# Nanobody substitutions at the surface of a Brevibacillus epimerase/dehydratase

The target is an NAD-dependent epimerase/dehydratase family protein from Brevibacillus. The site considered here comprises short strand segments and the helices and loops around them, and it mixes charged, polar and hydrophobic side chains.

Target sequence: MGFRQDLLPIQTKFMRELHINHIIVRFGPVYGKNSNGLWDKRTSAMMQQLGEGKEMVRTSNLYKSFIHVEDLAAALHELVDSEYTGTIHLGPSEKESYYSFHWKMAGMLGLNQELIKDNQLAPDEARKLGIPLDTSLDTTIARRMLTRSFRQTSR

Starting nanobody (VHH): QVQLVESGGGSVQAGGSLRLSCAASGSVGSISAVGWFRQAPGKEREGVAALIIDIERPYYADSVKGRFTVSLDNAKNTVYLQMNSLKPEDTALYYCAALKGKITDLLSPEDYDYWGQGTQVTVSA

This is the structural model for those sequences.
């Protein structure tokens, strides 16, 4: 069963939440292919623009814990069988900006990384808009109690 | 080299709804944000709503919060402004605009690089 992205009554502003028994599971943006082999929306948009030789911009000072869909699914299966209760954060140990994440993804996919240009959200404007610049997650508990690892985008 | 074309304007009675579209073409991947602005006769152009493209985060002027919604269709390179519970004071020429570069003030028209021609919204009492 795939996980739904429609749990809007839970804190969806800067992260996603799932409630499984007595566990509150929090994670960042999910990426990867669905069962039909189609990439997530952001990756697909990047592939289209870069494949046409067009530049695109990604924000370099907004940080998240990007989690691969297969790693998320595997971790959730393990949690369902565990005795854990409380809140747990899932994702890789190192944060990524939208820029660094997509730059690395482009490289992994054999696309021209140099077409991805960085941009910034001014800190004063972010504060005015209520946008925290760093919403990456501390995944220490998950790393200690689960056997699953979370892939990190590599250079 | 971004072109913007608005559509969806028209006349509606107070309490009604309209959906504006902003279709973008050209170097659309370089756009950092899309903003919606409006100008009533005799008034200065004011920011209504905006969307930060890569994170799909909307922002709204206080006067439209809860009534207007911005959304993005990446496949069509189109940003929508859904306007609900319209009031006569929403009557204006509505523009979409695209910002290239650093985001400093989402609702400041001076920060936007590309502009559409505008679409009229008229709300009768």
């Amino acid at each position: 069963m795939g996980f739904r992205q429609d749990l809007l009554p839970i804190q969806t502003k800067f992260m996603r939440e799932l409630h499984i028994n007595h566990i509150i599971v929090r994670f960042g943006p999910v990426y990867g292919k669905n069962s039909n082999g189609l990439w997530d929306k952001r990756t697909s948009a990047m592939m289209q623009q870069l494949g046409e030789g067009k530049e695109m911009v990604r924000t370099s000072n907004l940080y998240k814990s990007f989690i691969h869909v297969e790693d998320l699914a595997a971790a959730l299966h393990e949690l369902v069988d565990s005795e854990y209760t409380g809140t747990i954060h899932l994702g890789p140990s190192e944060k990524e900006s939208y820029y660094s994440f997509h730059w690395k993804m482009a490289g992994m996919l054999g696309l021209n990384q140099e077409l991805i240009k960085d941009n910034q959200l001014a800190p004063d404007e972010a504060r005015k808009l209520g946008i925290p610049l760093d919403t990456s997650l501390d995944t220490t508990i998950a790393r200690r109690m689960l056997t699953r690892s979370f892939r990190q985008t590599s250079r | 080299q971004v072109q913007l074309v608005e559509s969806g304007g028209g006349s509606v009675q107070a309490g009604g709804s309209l959906r504006l579209s902003c279709a973008a073409s050209g170097s659309v991947g370089s756009i950092s944000a899309v903003g919606w602005f409006r100008q009533a006769p005799g008034k200065e152009r004011e920011g209504v709503a905006a969307l930060i493209i890569d994170i799909e985060r909307p922002y709204y002027a206080d006067s439209v919060k809860g009534r207007f919604t911005v959304s993005l269709d990446n496949a069509k390179n189109t940003v929508y402004l859904q306007m609900n519970s319209l009031k006569p004071e929403d009557t204006a020429l509505y523009y979409c605009a695209a910002l290239k570069g650093k985001i400093t003030d989402l609702l400041s028209p001076e920060d936007y690089d590309y502009w559409g021609q505008g679409t009229q919204v008229t709300v009768s009492a």

Structures and outcomes alike are computed, not measured: every statement about binding is a prediction from a modeled interface. Nanobody residues are numbered sequentially along the chain. Each step makes one or more substitutions in the baseline, the best design up to that point, and is compared with it. The first baseline is the starting nanobody, which cannot be placed reliably on the target.

## The CDR2 surface

Step 1 introduces p.Ile52Val in CDR2, and predicted binding is weaker. Valine keeps the branched, hydrophobic character of isoleucine but is one carbon smaller. Neither design has a dependable placement on the target, so contacts cannot explain the difference. The starting design remains the baseline.

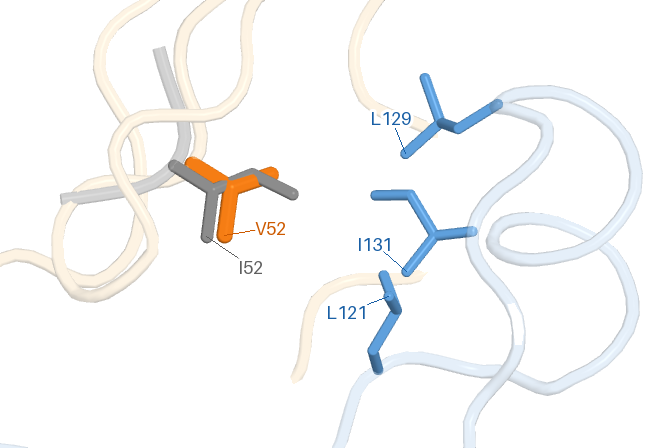
Close-up of p.Ile52Val with target Leu121, Leu129 and Ile131, showing the old side chain in gray, the new one in orange and target residues in blue. These views use one predicted model apiece and draw its polar contacts as dashes; the text goes by what most predictions agree on, which may be fewer bonds.

Step 2 makes p.Arg57Tyr, also in CDR2, and gives stronger predicted binding. The nanobody now adopts a well-defined position, with its Tyr57 resting against target Lys13, Phe14 and Ile131 and hydrogen bonding to the backbone of target Leu129. Tyrosine plausibly suits this patch because its ring covers nonpolar surface while its hydroxyl reaches a polar partner. Arginine may also have been unwelcome beside the positive charge of target Lys13. The substitution is carried forward.

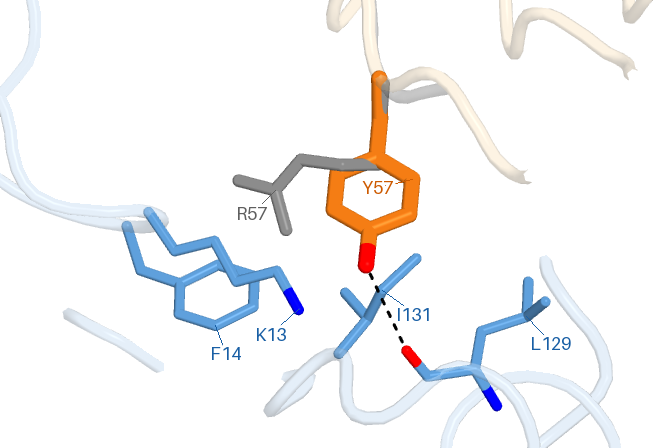
The p.Arg57Tyr substitution with target Lys13, Phe14, Leu129 and Ile131.

## CDR1 and CDR3 along the target strands

Step 3 combines p.Gly26Pro in CDR1 with p.Ile103Gly in CDR3. Predicted binding weakens. In the baseline, binder Gly26 only grazes target Lys54, whereas binder Ile103 pairs its backbone with those of target Gln120 and Ala122 and lies against Leu121. The variant has no reliable placement. Glycine may remove hydrophobic contact and loosen the paired backbone, and proline may distort CDR1, but their effects cannot be separated. Neither is kept.

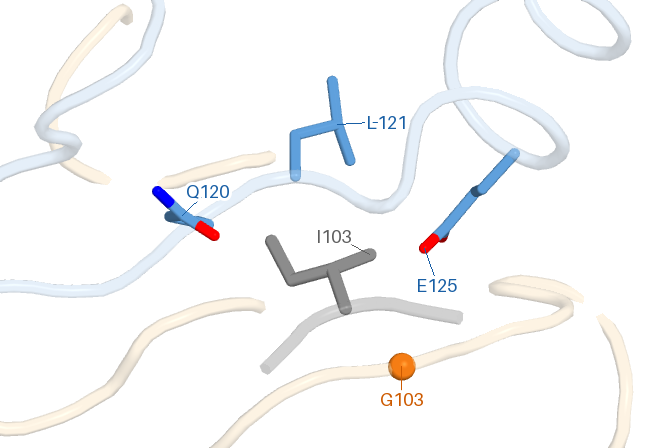
The p.Ile103Gly substitution with target Gln120, Leu121 and Glu125.

With p.Ser32Asp in CDR1, step 4 makes predicted binding much weaker. Binder Ser32 hydrogen bonds to target Asn119 in the baseline, and with aspartate the complex is no longer well defined. A larger, charged group may be hard to accommodate where a small hydroxyl fits, particularly if it must shed water. Serine stays.

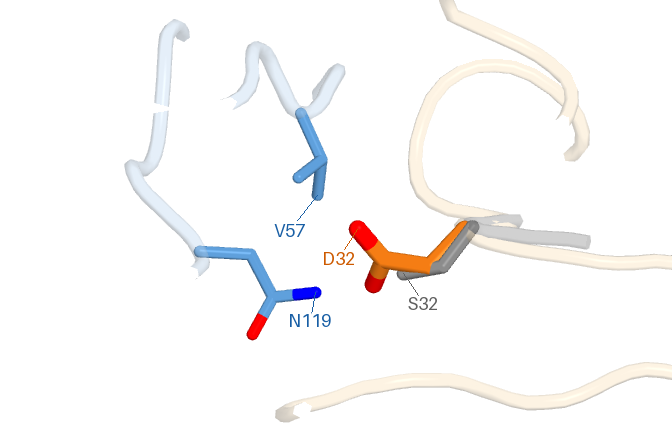
The p.Ser32Asp substitution with target Val57 and Asn119.

Step 5 pairs p.Lys102Arg and p.Thr104Arg in CDR3, leaving predicted binding essentially unchanged. Binder Arg102 retains the backbone hydrogen bond to target Asn119 but loses the lysine's packing against Gln120 and Ala122. Binder Thr104 rests on target Ala122, whereas Arg104 merely brushes Glu125. The salt bridge from binder Asp105 to target Lys128 also disappears. These contacts may contribute little, or their loss may be offset. The baseline is retained.

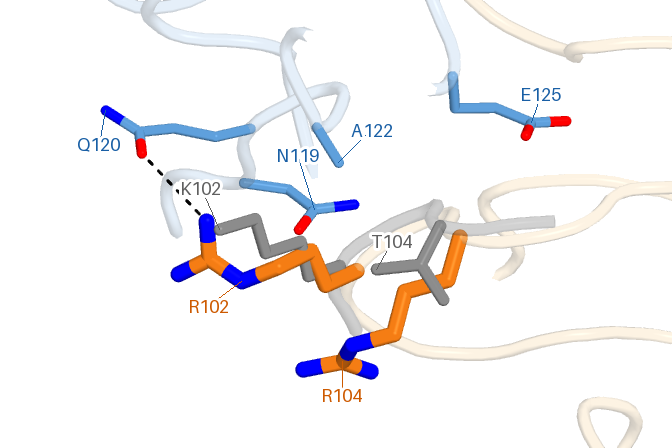
The p.Lys102Arg and p.Thr104Arg substitutions with target Asn119, Gln120, Ala122 and Glu125.

## Around the target strand from Met56 to Thr59

Step 6 places p.Gly29Val in CDR1, and the result is weaker predicted binding. The backbone of binder Gly29 hydrogen bonds to target Gln49 and to the backbone of Val57. Valine keeps the Val57 pairing and packs against target Gln49, Lys54, Glu55 and Met56, but the hydrogen bond to Gln49 is lost. The added packing may not repay that loss, or a side chain branched so near the backbone may strain the loop. Glycine remains.

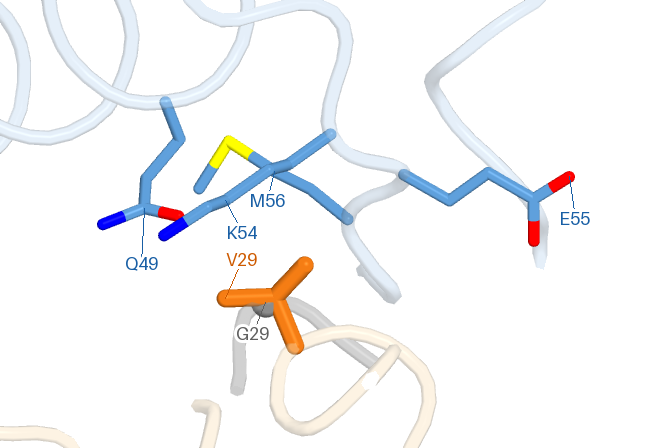
The p.Gly29Val substitution with target Gln49, Lys54, Glu55 and Met56.

In step 7, p.Asp54Lys in CDR2 yields far weaker predicted binding. Binder Asp54 hydrogen bonds to both the side chain and backbone of target Thr59, lies against Arg58, and bonds through its own backbone to Arg42. The lysine variant cannot be positioned with confidence. A short, negative hydrogen-bond acceptor suits this arginine-lined patch, and a long, positive side chain probably breaks the network while adding repulsion. The substitution is discarded.

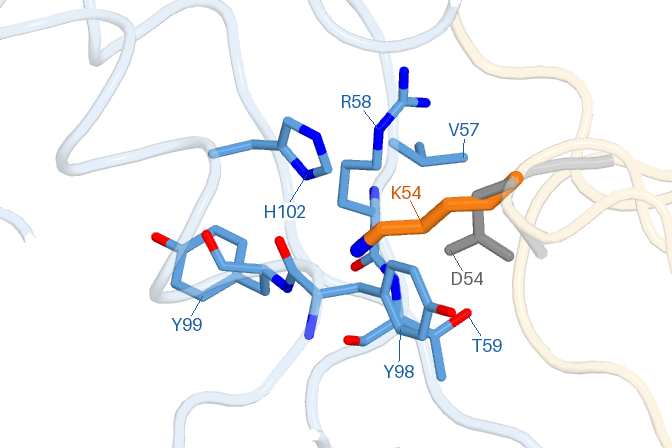
The p.Asp54Lys variant laid onto the baseline pose, with target Val57, Arg58, Thr59, Tyr98, Tyr99 and His102.

## CDR3 beside target Asn119

Step 8 introduces p.Lys102Gly, and predicted binding becomes stronger. Binder Lys102 makes a backbone hydrogen bond to target Asn119 and leans on Gln120 and Ala122, while glycine only skims Asn119 and Gln120. The contacts therefore do not explain the gain. Glycine might let the loop relax, or spare the cost of confining a long, charged side chain. Gly102 joins the baseline.

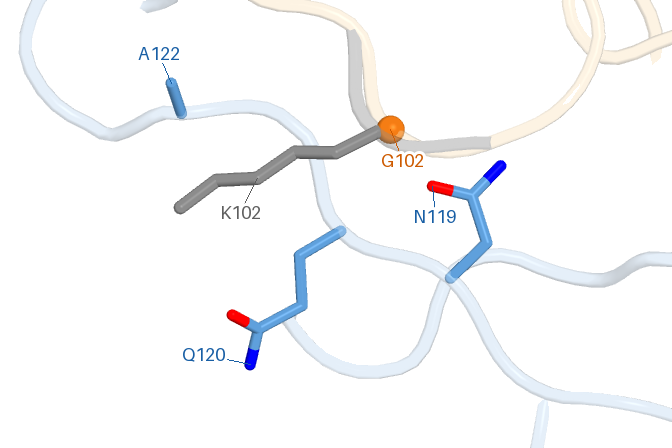
The p.Lys102Gly substitution with target Asn119, Gln120 and Ala122.

Step 9 changes the same position with p.Gly102Glu. Predicted binding is much weaker. The light contact with target Asn119 and Gln120 gives way to an uncertain complex. Size alone is an unlikely cause, since lysine and arginine both allow a defined interface here. The negative charge is a more plausible one, perhaps because target Asp118 lies in the same segment. The baseline keeps glycine.

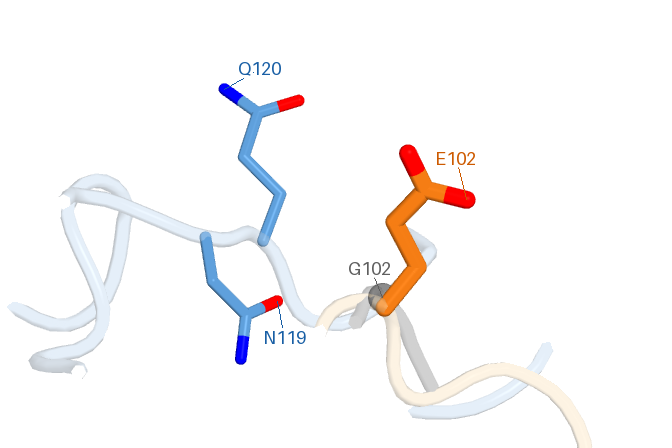
The p.Gly102Glu variant laid onto the baseline pose, with target Asn119 and Gln120.

At the neighboring position, p.Gly101Arg in step 10 strengthens predicted binding. Binder Gly101 offers a backbone hydrogen bond to target Asn119. Arginine instead extends over target Val57 and Lys117 and hydrogen bonds to the backbone of Asp118. Meanwhile, binder Ser32 trades its hydrogen bond with target Asn119 for packing. Arginine's reach probably matters, as its hydrocarbon stem can cover surface while its tip finds a polar partner. Arg101 is adopted.

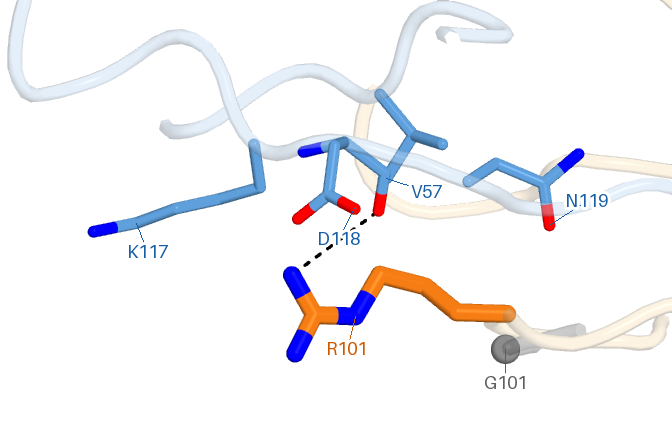
The p.Gly101Arg substitution with target Val57, Lys117, Asp118 and Asn119.

Step 11 follows with p.Arg101Asn, for which predicted binding is far weaker. Asparagine gives up the contacts with target Val57, Lys117 and Asp118 and scarcely reaches Asn119. Binder Ser32 also loses its packing on that residue. Asparagine appears too short to stand in for arginine, and it does not restore the backbone hydrogen bond seen with glycine. Arg101 stays.

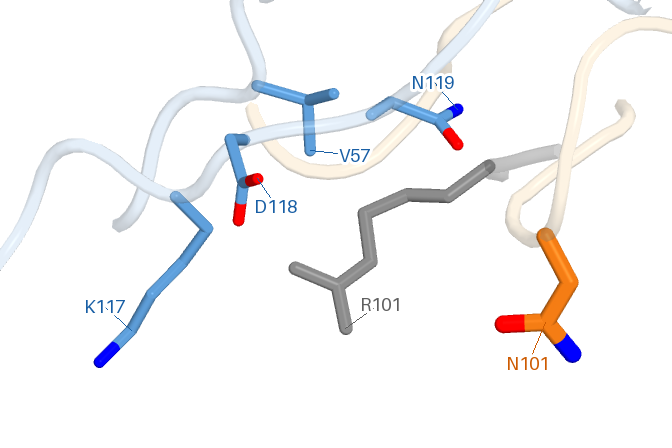
The p.Arg101Asn substitution with target Val57, Lys117, Asp118 and Asn119.

## The CDR loops across the strands and flanking helices

Step 12 combines p.Ile31Phe in CDR1 with p.Asp105Gly in CDR3, and predicted binding is stronger. Binder Ile31 has no persistent target contact, and phenylalanine only brushes target Val57. Binder Asp105 forms a salt bridge with target Lys128 but also sits near the negative Glu125, so glycine removes both an attraction and a likely repulsion. Elsewhere, binder Ser27 gains a hydrogen bond to target Gln49 and packing against Lys54, binder Ser30 settles on target Glu55, and binder Ile52 stops packing against target Leu121. Relief of repulsion or a reseated CDR1 could be responsible, and neither substitution is tested alone. Both enter the baseline.

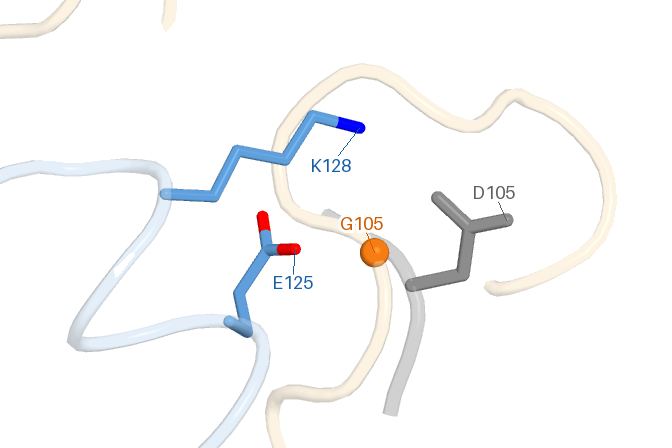
The p.Asp105Gly substitution with target Glu125 and Lys128.

Step 13 makes p.Gly29Ser in CDR1, with no appreciable change in predicted binding. Serine preserves the backbone pairing with target Val57, hydrogen bonds to the backbone of Glu55 and touches Met56. However, the salt bridge between binder Glu56 and target Lys41 is lost. The gains and the loss may roughly cancel, and the baseline stands.

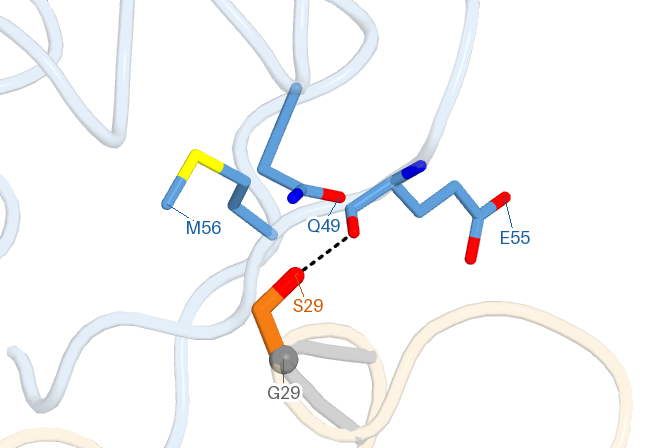
The p.Gly29Ser substitution with target Gln49, Glu55 and Met56.

In step 14, p.Ser32Arg in CDR1 accompanies p.Tyr59Thr in CDR2, and predicted binding weakens sharply. Binder Arg32 hydrogen bonds to target Thr59 in place of serine's packing on Asn119. Binder Tyr59 lies against target Leu129, which the smaller threonine hardly reaches. Salt bridges from binder Glu56 to target Lys41 and from binder Lys100 to target Glu55 vanish, as does the packing of binder Arg101 on target Val57. Such scattered losses suggest a shifted interface, though either substitution could be the cause. Both are dropped.

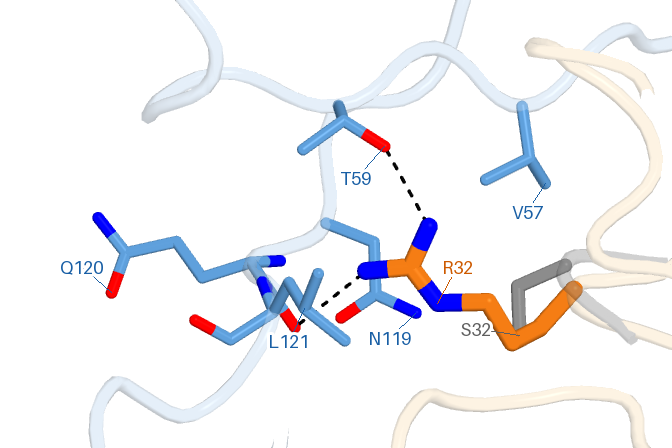
The p.Ser32Arg substitution with target Val57, Thr59, Asn119, Gln120 and Leu121.

Step 15 joins p.Gly29Gln in CDR1 to p.Ile52Phe in CDR2, producing stronger predicted binding. Binder Gln29 keeps the backbone pairing with target Val57, packs against Gln49 and Met56, and hydrogen bonds to Arg58. Unlike valine, glutamine is unbranched near the backbone, and it reaches farther than serine. Binder Ile52 only grazes target Leu129 and Ile131, whereas phenylalanine sits against Thr59, Leu62 and Ile131, apparently filling the space better. Binder Asp54 gains salt bridges with target Arg42 and Arg58, while binder Glu56 loses its bridge to target Lys41. The gain cannot be assigned to either substitution alone, and both are kept.

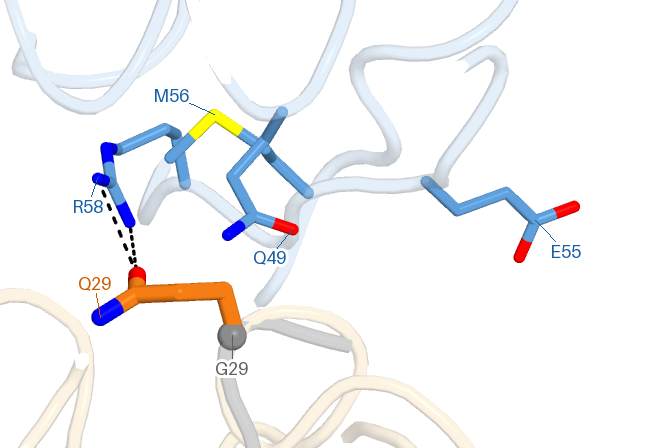
The p.Gly29Gln substitution with target Gln49, Glu55, Met56 and Arg58.

## The whole interface

The best design overall emerges from step 15 and carries p.Gly29Gln, p.Ile31Phe, p.Ile52Phe, p.Arg57Tyr, p.Gly101Arg, p.Lys102Gly and p.Asp105Gly. Its predicted binding is far stronger than that of the starting nanobody, and its interface is modeled with confidence.

Final sequence: QVQLVESGGGSVQAGGSLRLSCAASGSVQSFSAVGWFRQAPGKEREGVAALFIDIEYPYYADSVKGRFTVSLDNAKNTVYLQMNSLKPEDTALYYCAALKRGITGLLSPEDYDYWGQGTQVTVSA

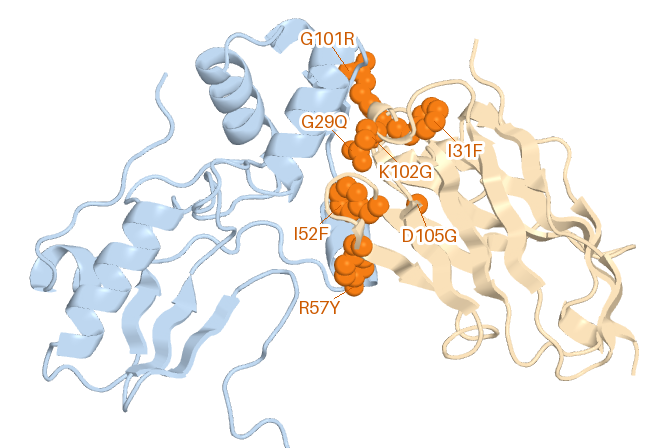
The whole final complex, with the target in pale blue, the binder in pale orange and the side chains that differ from the start as orange spheres.

In CDR2, the predictions favor an acidic anchor surrounded by hydrophobic and aromatic side chains. Binder Asp54 engages target Arg42, Arg58 and Thr59, and binder Tyr57 covers target Lys13, Phe14 and Ile131. Binder Phe52, Ile55 and Tyr59 extend the packing across target Leu62, Tyr98, Leu129 and Ile131.

In CDR3, they favor a long, positive Arg101, which in the final model forms a salt bridge with target Asp118. It is followed by a minimal Gly102 and a hydrophobic Ile103 whose backbone pairs with target Gln120 and Ala122. In CDR1, the favored design pairs its backbone with target Val57 and offers polar contacts through Ser27 and Gln29. Support for binder Gln29, Phe31, Phe52 and Gly105 comes only from paired substitutions.

The predictions disfavor lysine at binder position 54, acidic residues at 32 and 102, asparagine at 101, and valine at 29 or 52. They also disfavor Pro26 together with Gly103, and Arg32 together with Thr59. Overall, they favor side chains whose charge and reach match the local target surface, since added contact alone does not ensure stronger predicted binding.